# Designing a minibinder against the ferric uptake regulation protein

The bacterial ferric uptake regulation protein presents a surface where basic and acidic side chains lie close together among aromatic and aliphatic ones. Water already solvates the charged groups well, so a binder has to repay the cost of displacing it while also fitting the shape of the site.

Target sequence: MTIKLLKNFLKDKGLKFTKEREEIIREIENTNGHFDPDELYVKMKSKGAKVSRASIYRTINLLLECGAIEVVENVDRHKHYEKISDKNHHDHMICLKCGKVIEFHSPTLEMLQKELCDKENFTHLRHSLEIYGYCRDCSKK

Starting design, an 88-residue minibinder: QRRLIVVITDNELDRLSIEELVALGEAAMRKNGFTLSEPENVQFLVPPDPNDDDDDDDDDDPDYYAPFRIPFADLYYRAAYLARRRNQ

Predicted starting complex, target first:
């Protein structure tokens, strides 16, 4: 998701693209992998940014609503977030017994998804692929 | 099922550490007869600060003036996660 797409989303909802929102979104764009709101806040404050936790939570909720990020849950119920992008998108294997989440990325699967969308003239915006099963430790034979 | 709503200000949310926010929620739970084993029954309600960043950008933006909620459980479990990381 680019800043341009989010600006259009906010305009359609009658919301402003404030200076704080822009800074928060740029920081998220520069983050590789997972983040949580507290880590983001501490990191931005260490760089001297003028942001509040309230603005961070509001911005994260907007990014979830427009599909730019997704929640990554784990066993201890601590929520993380990650960007949804063509380059950094990860799919998930989820262990039904212990809740372990294994992230993966397969260019072959991405190519097949694109081919299917192209055949239908379907404009691909995003996808989510989860494989449910049992991890090595929970797959006792 | 009863729920506990704990009102906190933007200033409290911004200035307090995650551990201090958890302690605030735990204190409110004890005061109101909730058990500390049920953080899922608690939410923080954050009304907007009318004097925070009050310029032209905010006058037409209902998101900045709407109250929002933070599940106490999310802060509670995040604090527990951070505590485990420090012990490694």
């Amino acid at each position: 998701m680019t800043i341009k797409l989010l600006k259009n989303f906010l305009k359609d909802k009658g919301l402003k693209f404030t200076k704080e929102r822009e800074e928060i979104i740029r920081e998220i764009e520069n983050t590789n992998g997972h983040f949580d709101p507290d880590e983001l806040y501490v990191k931005m404050k260490s760089k001297g940014a003028k942001v509040s936790r309230a603005s961070i939570y509001r911005t994260i909720n907007l990014l979830l609503e427009c599909g730019a990020i997704e929640v990554v849950e784990n066993v201890d119920r601590h929520k993380h977030y990650e960007k949804i992008s063509d380059k950094n998108h990860h799919d998930h294997m989820i262990c039904l017994k212990c809740g372990k989440v294994i992230e993966f990325h397969s260019p072959t699967l991405e190519m097949l998804q694109k081919e299917l969308c192209d055949k239908e003239n379907f404009t691909h915006l995003r996808h989510s692929l989860e494989i449910y099963g049992y991890c090595r430790d929970c797959s006792k034979k | 099922q009863r729920r506990l709503i704990v009102v906190i200000t933007d200033n409290e949310l911004d200035r307090l550490s995650i551990e201090e926010l958890v302690a605030l929620g735990e204190a409110a739970m004890r005061k109101n007869g909730f058990t500390l084993s049920e953080p899922e029954n608690v939410q923080f309600l954050v009304p907007p600060d009318p004097n925070d960043d009050d310029d032209d950008d905010d006058d037409d933006d209902p998101d900045y003036y709407a109250p929002f909620r933070i599940p106490f459980a999310d802060l509670y479990y995040r604090a527990a996660y951070l505590a485990r990381r420090r012990n490694q």

All structures and outcomes here are computed predictions, and none has been measured. The starting design has no reliably modelled position on the target. Each round mutates the reference, meaning the best design so far, and is compared with it.

## Round 1: Leu13Phe

Leu13 lies in the binder's first helix, with no contacts that can yet be assigned. If the binder takes on Leu13Phe, its engagement with the target will likely stay about the same, so the starting design remains the reference.

The variant does settle into a defined position, with Phe13 against target Arg53, Ala54 and Tyr57 and its backbone hydrogen bonded to Arg53. These plausible contacts do not explain the lack of a gain.

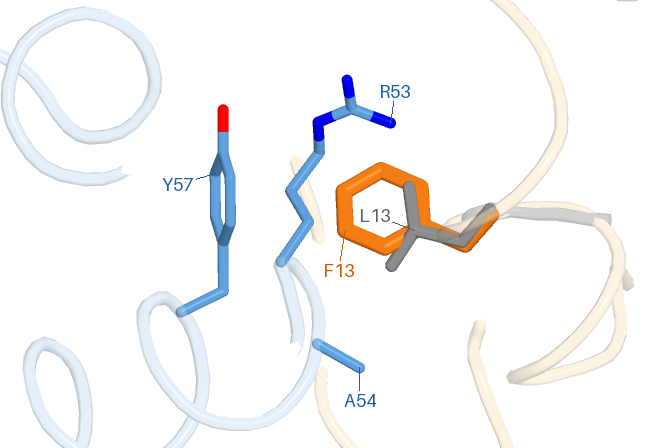
Leu13Phe, with the old binder overlaid on the new pose, the old side chain gray, the new one orange, and target Arg53, Ala54 and Tyr57 blue. The close-ups each come from a single predicted structure, whose polar contacts are dashed; the text counts only contacts that most of the models share.

## Round 2: Val46Ile and Tyr81Trp

Binder Val46, in the second strand, and Tyr81, in the third helix, have no assignable partners either. The predicted binding call for enlarging both is no change, and neither mutation is kept. The variant's placement is still uncertain, leaving no contacts to interpret.

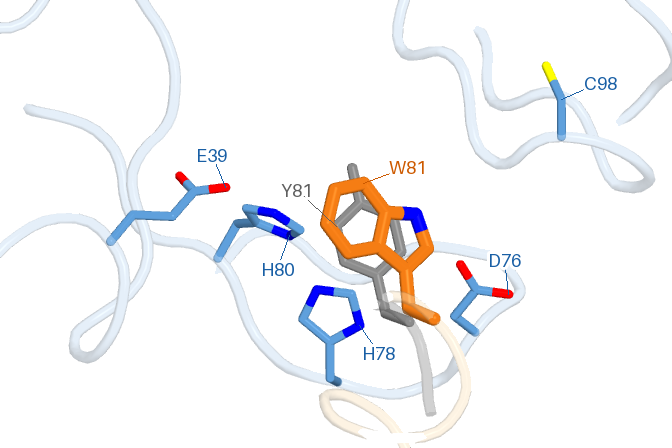
Tyr81Trp, shown with target Glu39, Asp76, His78 and His80.

## Round 3: Arg78Gln

Arg78Gln removes a positive charge from the binder's third helix, whose contacts are still undefined. Set against the reference, the variant is predicted to bind better, and it becomes the new reference.

Gln78 hydrogen bonds to target Asp36 and rests against Asp38 and His78. Arginine might seem the natural partner for these acids, but a shorter, neutral amide probably fits the space better while still offering a hydrogen bond.

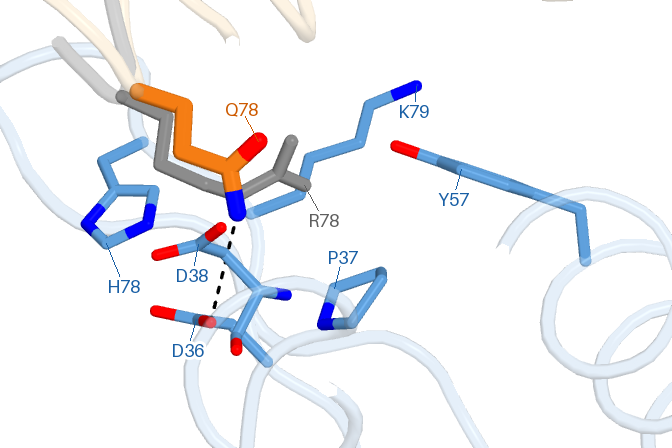
Arg78Gln among target Asp36, Pro37, Asp38, Tyr57, His78 and Lys79.

## Round 4: Ile18Leu

Ile18, in the binder's second helix, lies against target Arg53. Applied here, Ile18Leu is predicted to be neutral for binding and is not retained. Leu18 only grazes target Asp38 and Arg53, which suggests that the closer isoleucine contact contributes little.

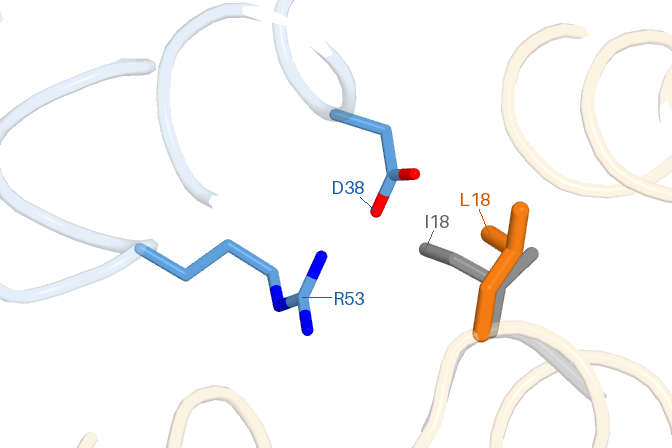
Ile18Leu beside target Asp38 and Arg53.

## Round 5: Tyr81Leu

Binder Tyr81 now rests against target His78. Relative to the reference, Tyr81Leu greatly weakens the predicted association, and tyrosine stays.

The variant can no longer be placed reliably on the target. Leucine offers neither an aromatic ring nor a hydrogen-bonding side chain, so it may be a poor partner for the histidine and its polar surroundings.

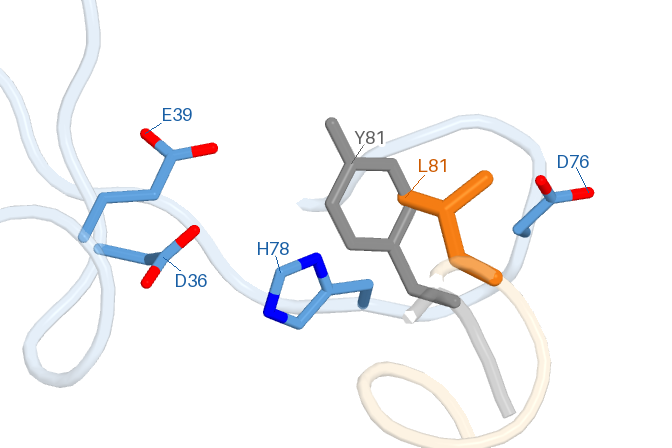
Tyr81Leu, shown with target Asp36, Glu39, Asp76 and His78.

## Round 6: Leu13Phe and Phe68Leu

Binder Leu13 touches target Arg53 and Ala54, while Phe68, in the binder's third strand, covers target Ala54, Tyr57 and Arg58. With both mutations, engagement will likely be enhanced, and the pair is carried forward.

Phe13 keeps the leucine's partners, reaches target Tyr57 and forms a backbone hydrogen bond to Arg53. Leu68 retains its predecessor's contacts. Elsewhere, the backbone of binder Leu16 bonds to target Arg53 and binder Arg84 meets target Asp76, while binder Asp10 and Arg85 lose target Ala54 and Glu39, respectively. Moving the aromatic bulk may fill this shared patch better. Neither mutation can take sole credit, since round 1 tests Leu13Phe in a different background.

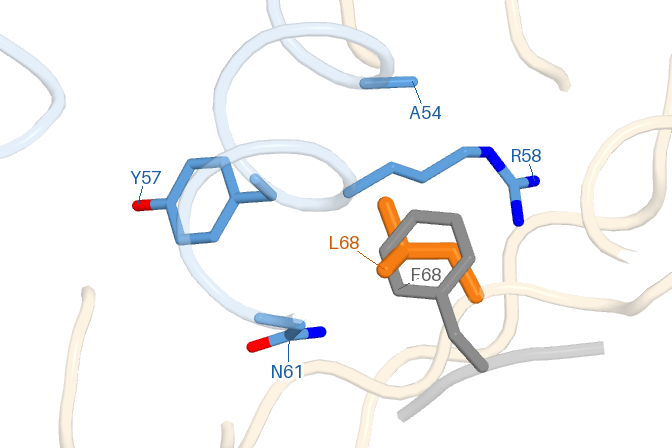
Phe68Leu with target Ala54, Tyr57, Arg58 and Asn61.

## Round 7: Asp63Met and Asp74Glu

Asp63, in the binder's acidic loop, forms a salt bridge with target Arg21 and a backbone hydrogen bond to Arg58. Asp74, in the binder's third helix, pairs with target Lys79. The predicted binding call for mutating both is a loss, and the reference stands.

Met63 merely brushes target Lys13, and Glu74 makes only glancing contacts around target Lys79. Both salt bridges disappear, and binder Pro62 and Ala66 lose their hold on target Leu15 and Arg58. The missing loop charge, the extra length of glutamate, or both could be responsible.

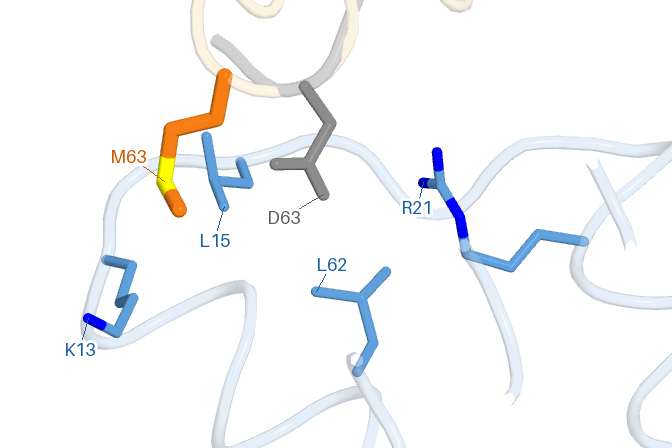
Asp63Met with target Lys13, Leu15, Arg21 and Leu62.

## Round 8: Asp14Gln and Tyr81Ser

Asp14, in the binder's first helix, touches target Ser52 and hydrogen bonds to Tyr41 and the Arg53 backbone. Binder Tyr81 leans on target His78. The double variant's predicted binding is indistinguishable from that of the reference, and it is set aside.

Gln14 preserves those interactions and engages target Tyr41 more fully. Ser81 stays against target His78 and hydrogen bonds to it. Read alongside Tyr81Leu, this suggests that polarity matters more than bulk at position 81, although Gln14 could be masking a cost.

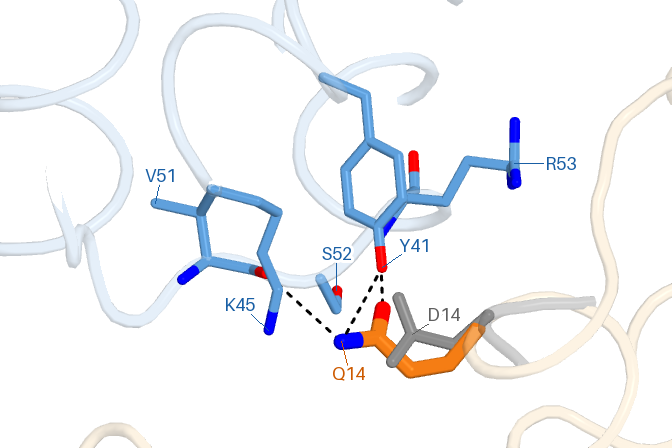
Asp14Gln with target Tyr41, Lys45, Val51, Ser52 and Arg53.

## Round 9: Ile18Leu and Glu40Asp

In this reference, binder Ile18 only skims target Asp38 and Arg53, and Glu40, in a binder loop, forms a salt bridge with target Arg77. Together the mutations are predicted to benefit binding, and both enter the reference.

Leu18 settles against target Asp38, and Asp40 keeps the salt bridge. Binder Leu21 gains contact with target Arg53, and binder Gln78 sits against target Asp36. A shorter acid and a differently branched hydrophobe may let the surfaces seat more closely. Ile18Leu alone is neutral in round 4, but the reference has since changed, so Asp40 is not isolated as the cause.

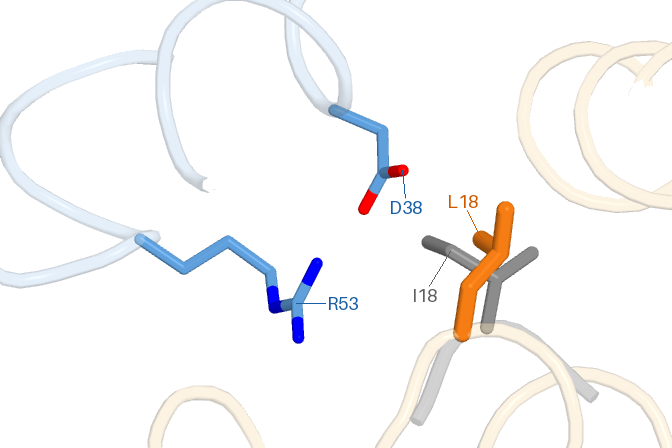
Ile18Leu, shown with target Asp38 and Arg53.

## Round 10: Ala66Glu and Ile70Glu

The backbone of binder loop residue Ala66 hydrogen bonds to target Arg58, and Ile70, in the binder's third strand, lies on target Tyr57. Introducing both glutamates weakens the modelled association, and neither is kept.

Glu66 retains the backbone bond, touches target Arg58 and Leu62, and adds a salt bridge with Arg21. Glu70 still meets target Tyr57, but binder Leu16, Leu18 and Leu21 lose contacts around target Arg53 and Asp38. Pressing a carboxylate against an aromatic ring may cost more than the new salt bridge returns, though Glu66 could also shift the binder.

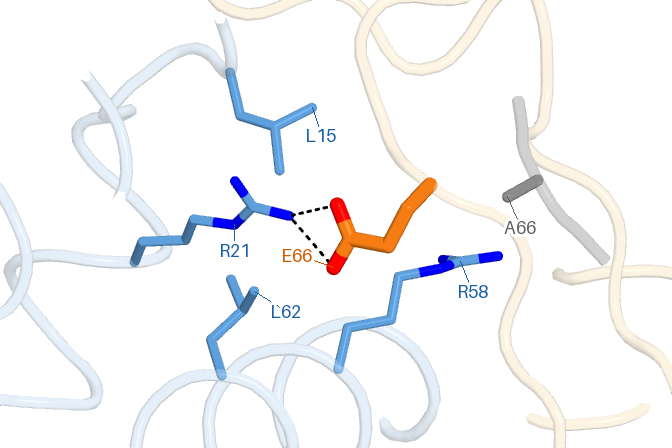
Ala66Glu with target Leu15, Arg21, Arg58 and Leu62.

## Round 11: Ala66Ser

Binder Ala66 engages target Arg58 through its main chain. If the binder takes on Ala66Ser, its engagement will likely be preserved, and the reference keeps alanine. Ser66 makes the same bond, which probably depends little on which of these small side chains is present.

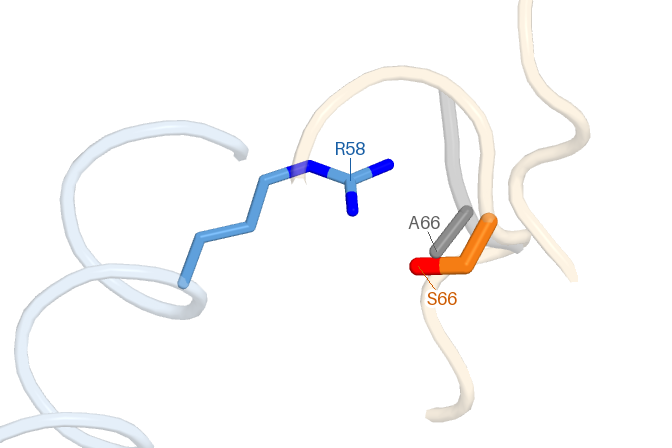
Ala66Ser beside target Arg58.

## Round 12: Leu21Ile

Leu21, in the binder's second helix, sits against target Arg53. The computed binding call for Leu21Ile is no change, so leucine stays. Ile21 keeps that contact, suggesting that either isomer can cover the arginine. Binder Tyr77 loses its hydrogen bond to target Arg77 without an evident penalty.

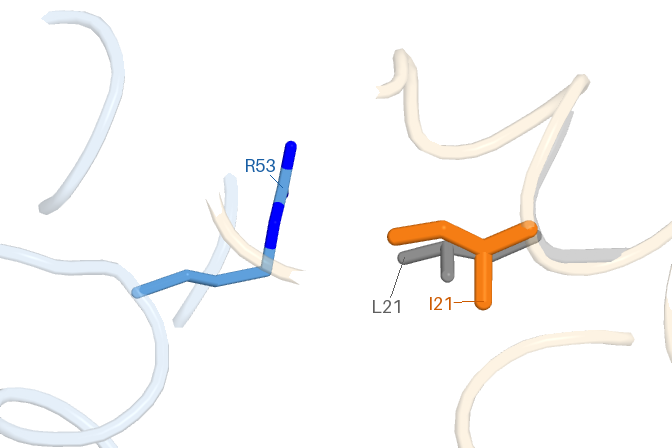
Leu21Ile beside target Arg53.

## Round 13: Leu82Val

Leu82, in the binder's third helix, has only marginal contact with target Asp38. Set against the reference, Leu82Val is predicted to bind about equally well and is not adopted. Val82 is similarly peripheral, and neither hydrocarbon is likely to offer a carboxylate much.

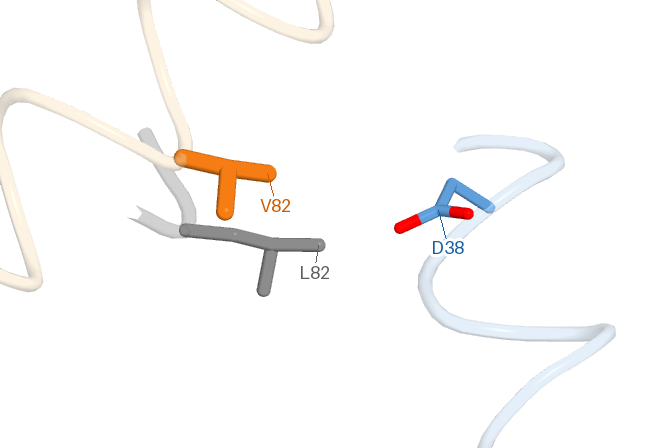
Leu82Val near target Asp38.

## Round 14: Asp63Asn and Asp74Ile

Binder Asp63 pairs with target Arg21 and contacts Arg58, while binder Asp74 pairs with target Lys79. Applied together, these mutations are predicted to be highly detrimental to binding, and both aspartates remain.

Asn63 is left resting on target Leu15, and Ile74 scarcely reaches target Tyr57 and Lys79. Binder Gln78 also loses packing against target Asp36 and Asp38. As in round 7, losing both salt bridges is the likely cause, but their separate contributions are unknown.

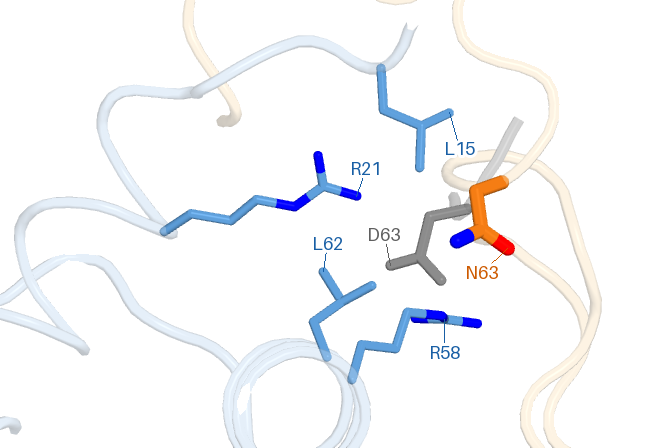
Asp63Asn with target Leu15, Arg21, Arg58 and Leu62.

## Round 15: Leu82Lys

Binder Leu82 still lies just within reach of target Asp38. Relative to the reference, Leu82Lys strengthens the predicted association and is carried forward.

Lys82 forms a salt bridge with that aspartate. Binder Asp61 gains a hydrogen bond to the target Lys16 backbone, while binder Gln78 loses its bond to target Asp36. Since valine makes no difference here, the benefit probably comes from a complementary charge on a side chain long enough to deliver it.

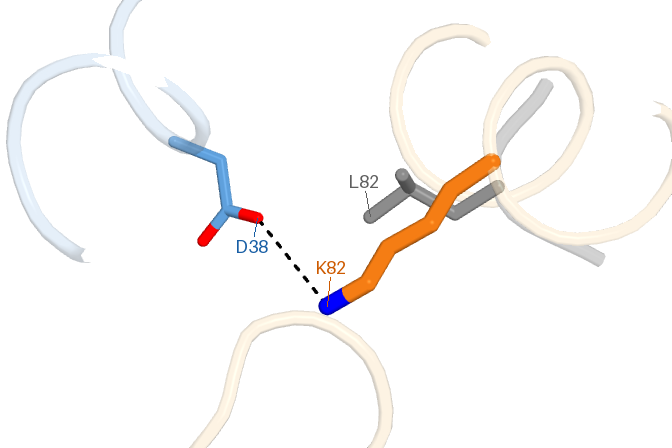
Leu82Lys near target Asp38.

## Round 16: Tyr64Leu and Ala83Glu

Neither Tyr64, in the binder's acidic loop, nor Ala83, in its third helix, touches the target consistently. With both mutated, engagement will likely be preserved, and the reference stands. Leu64 and Glu83 find no lasting partners either, which probably explains the tolerance.

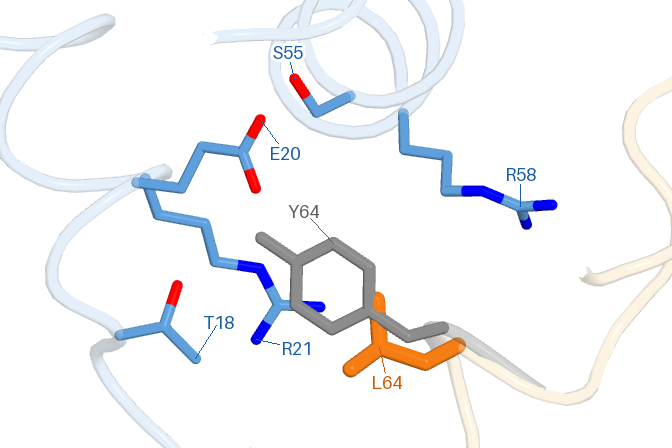
Tyr64Leu with target Thr18, Glu20, Arg21, Ser55 and Arg58.

## Round 17: Asp56Glu

Asp56 lies within the binder loop's run of aspartates and has no persistent target contact. The predicted binding call for Asp56Glu is no change, and it is not kept. Glu56 carries the same charge and also lacks a partner, so its added length apparently goes unused.

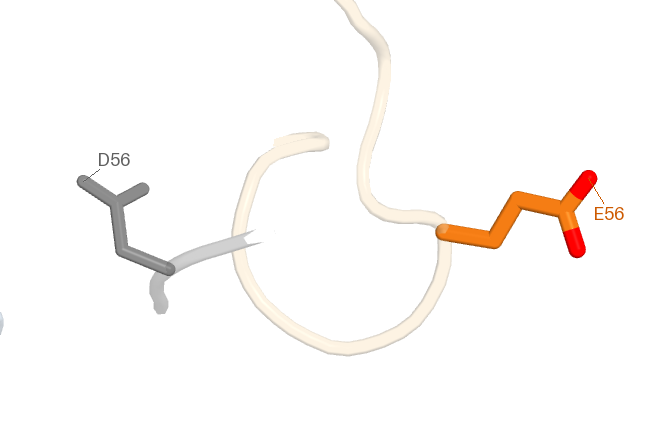
Asp56Glu, with the old binder overlaid on the new pose and no target residue near enough to draw.

## Round 18: Asp53Gly and Asp54Ile

Binder Asp53 and Asp54 belong to the same run and have no regular partners on the target. The double variant's predicted binding matches that of the reference, which stays in place. Gly53 and Ile54 are equally unengaged, suggesting that these outlying charges add little attraction.

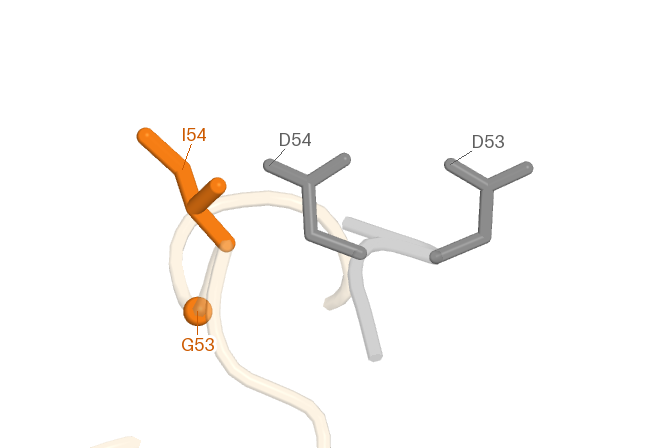
Asp53Gly and Asp54Ile, with no target residue near enough to draw.

## The final design

The best design is the reference established in round 15, carrying Leu13Phe, Ile18Leu, Glu40Asp, Phe68Leu, Arg78Gln and Leu82Lys. It is predicted to bind far better than the starting design, and its interface is modelled with confidence.

Final sequence: QRRLIVVITDNEFDRLSLEELVALGEAAMRKNGFTLSEPDNVQFLVPPDPNDDDDDDDDDDPDYYAPLRIPFADLYYQAAYKARRRNQ

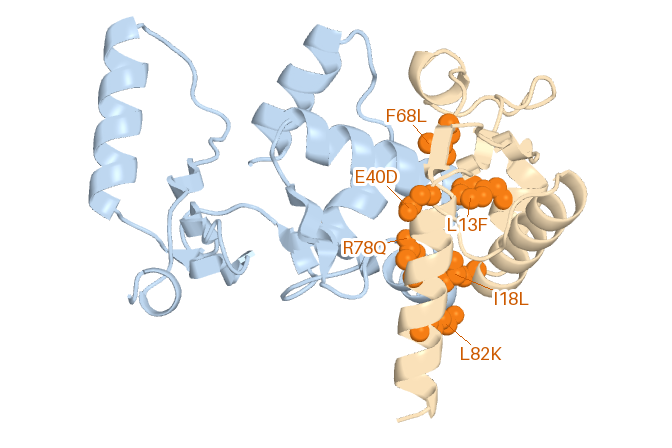
The final complex, with the target pale blue, the binder pale orange and the side chains that differ from the start as orange spheres.

## What this target wants from a binder

The predictions favor hydrophobic cover over target Arg53, Ala54, Tyr57 and Arg58, supplied by binder Phe13, Leu21, Leu68 and Ile70, with Leu18 nearby on target Asp38. Phenylalanine at binder position 13 with leucine at 68 is preferred to the reverse. Backbone hydrogen bonds to the target's Arg53 and Arg58 accompany this packing, and binder Asp14 bonds to target Tyr41.

Around that patch, they favor charges that meet specific partners. Binder Asp61 and Asp63 pair with target Arg21, binder Asp74 with target Lys79, and binder Asp40 with target Arg77. Binder Lys82 and Arg84 answer target Asp38 and Asp76. Near target Asp36 and His78, neutral polar side chains fare well: glutamine at binder position 78 and tyrosine at 81, where serine is tolerated alongside Gln14.

The predictions argue against leucine at binder position 81, against replacing Asp63 and Asp74 together, and against paired glutamates at 66 and 70. Binder positions 53, 54, 56, 64 and 83 accept the substitutions tried but gain nothing from them. Expected affinity appears to depend more on where a charge sits than on how much charge the binder carries.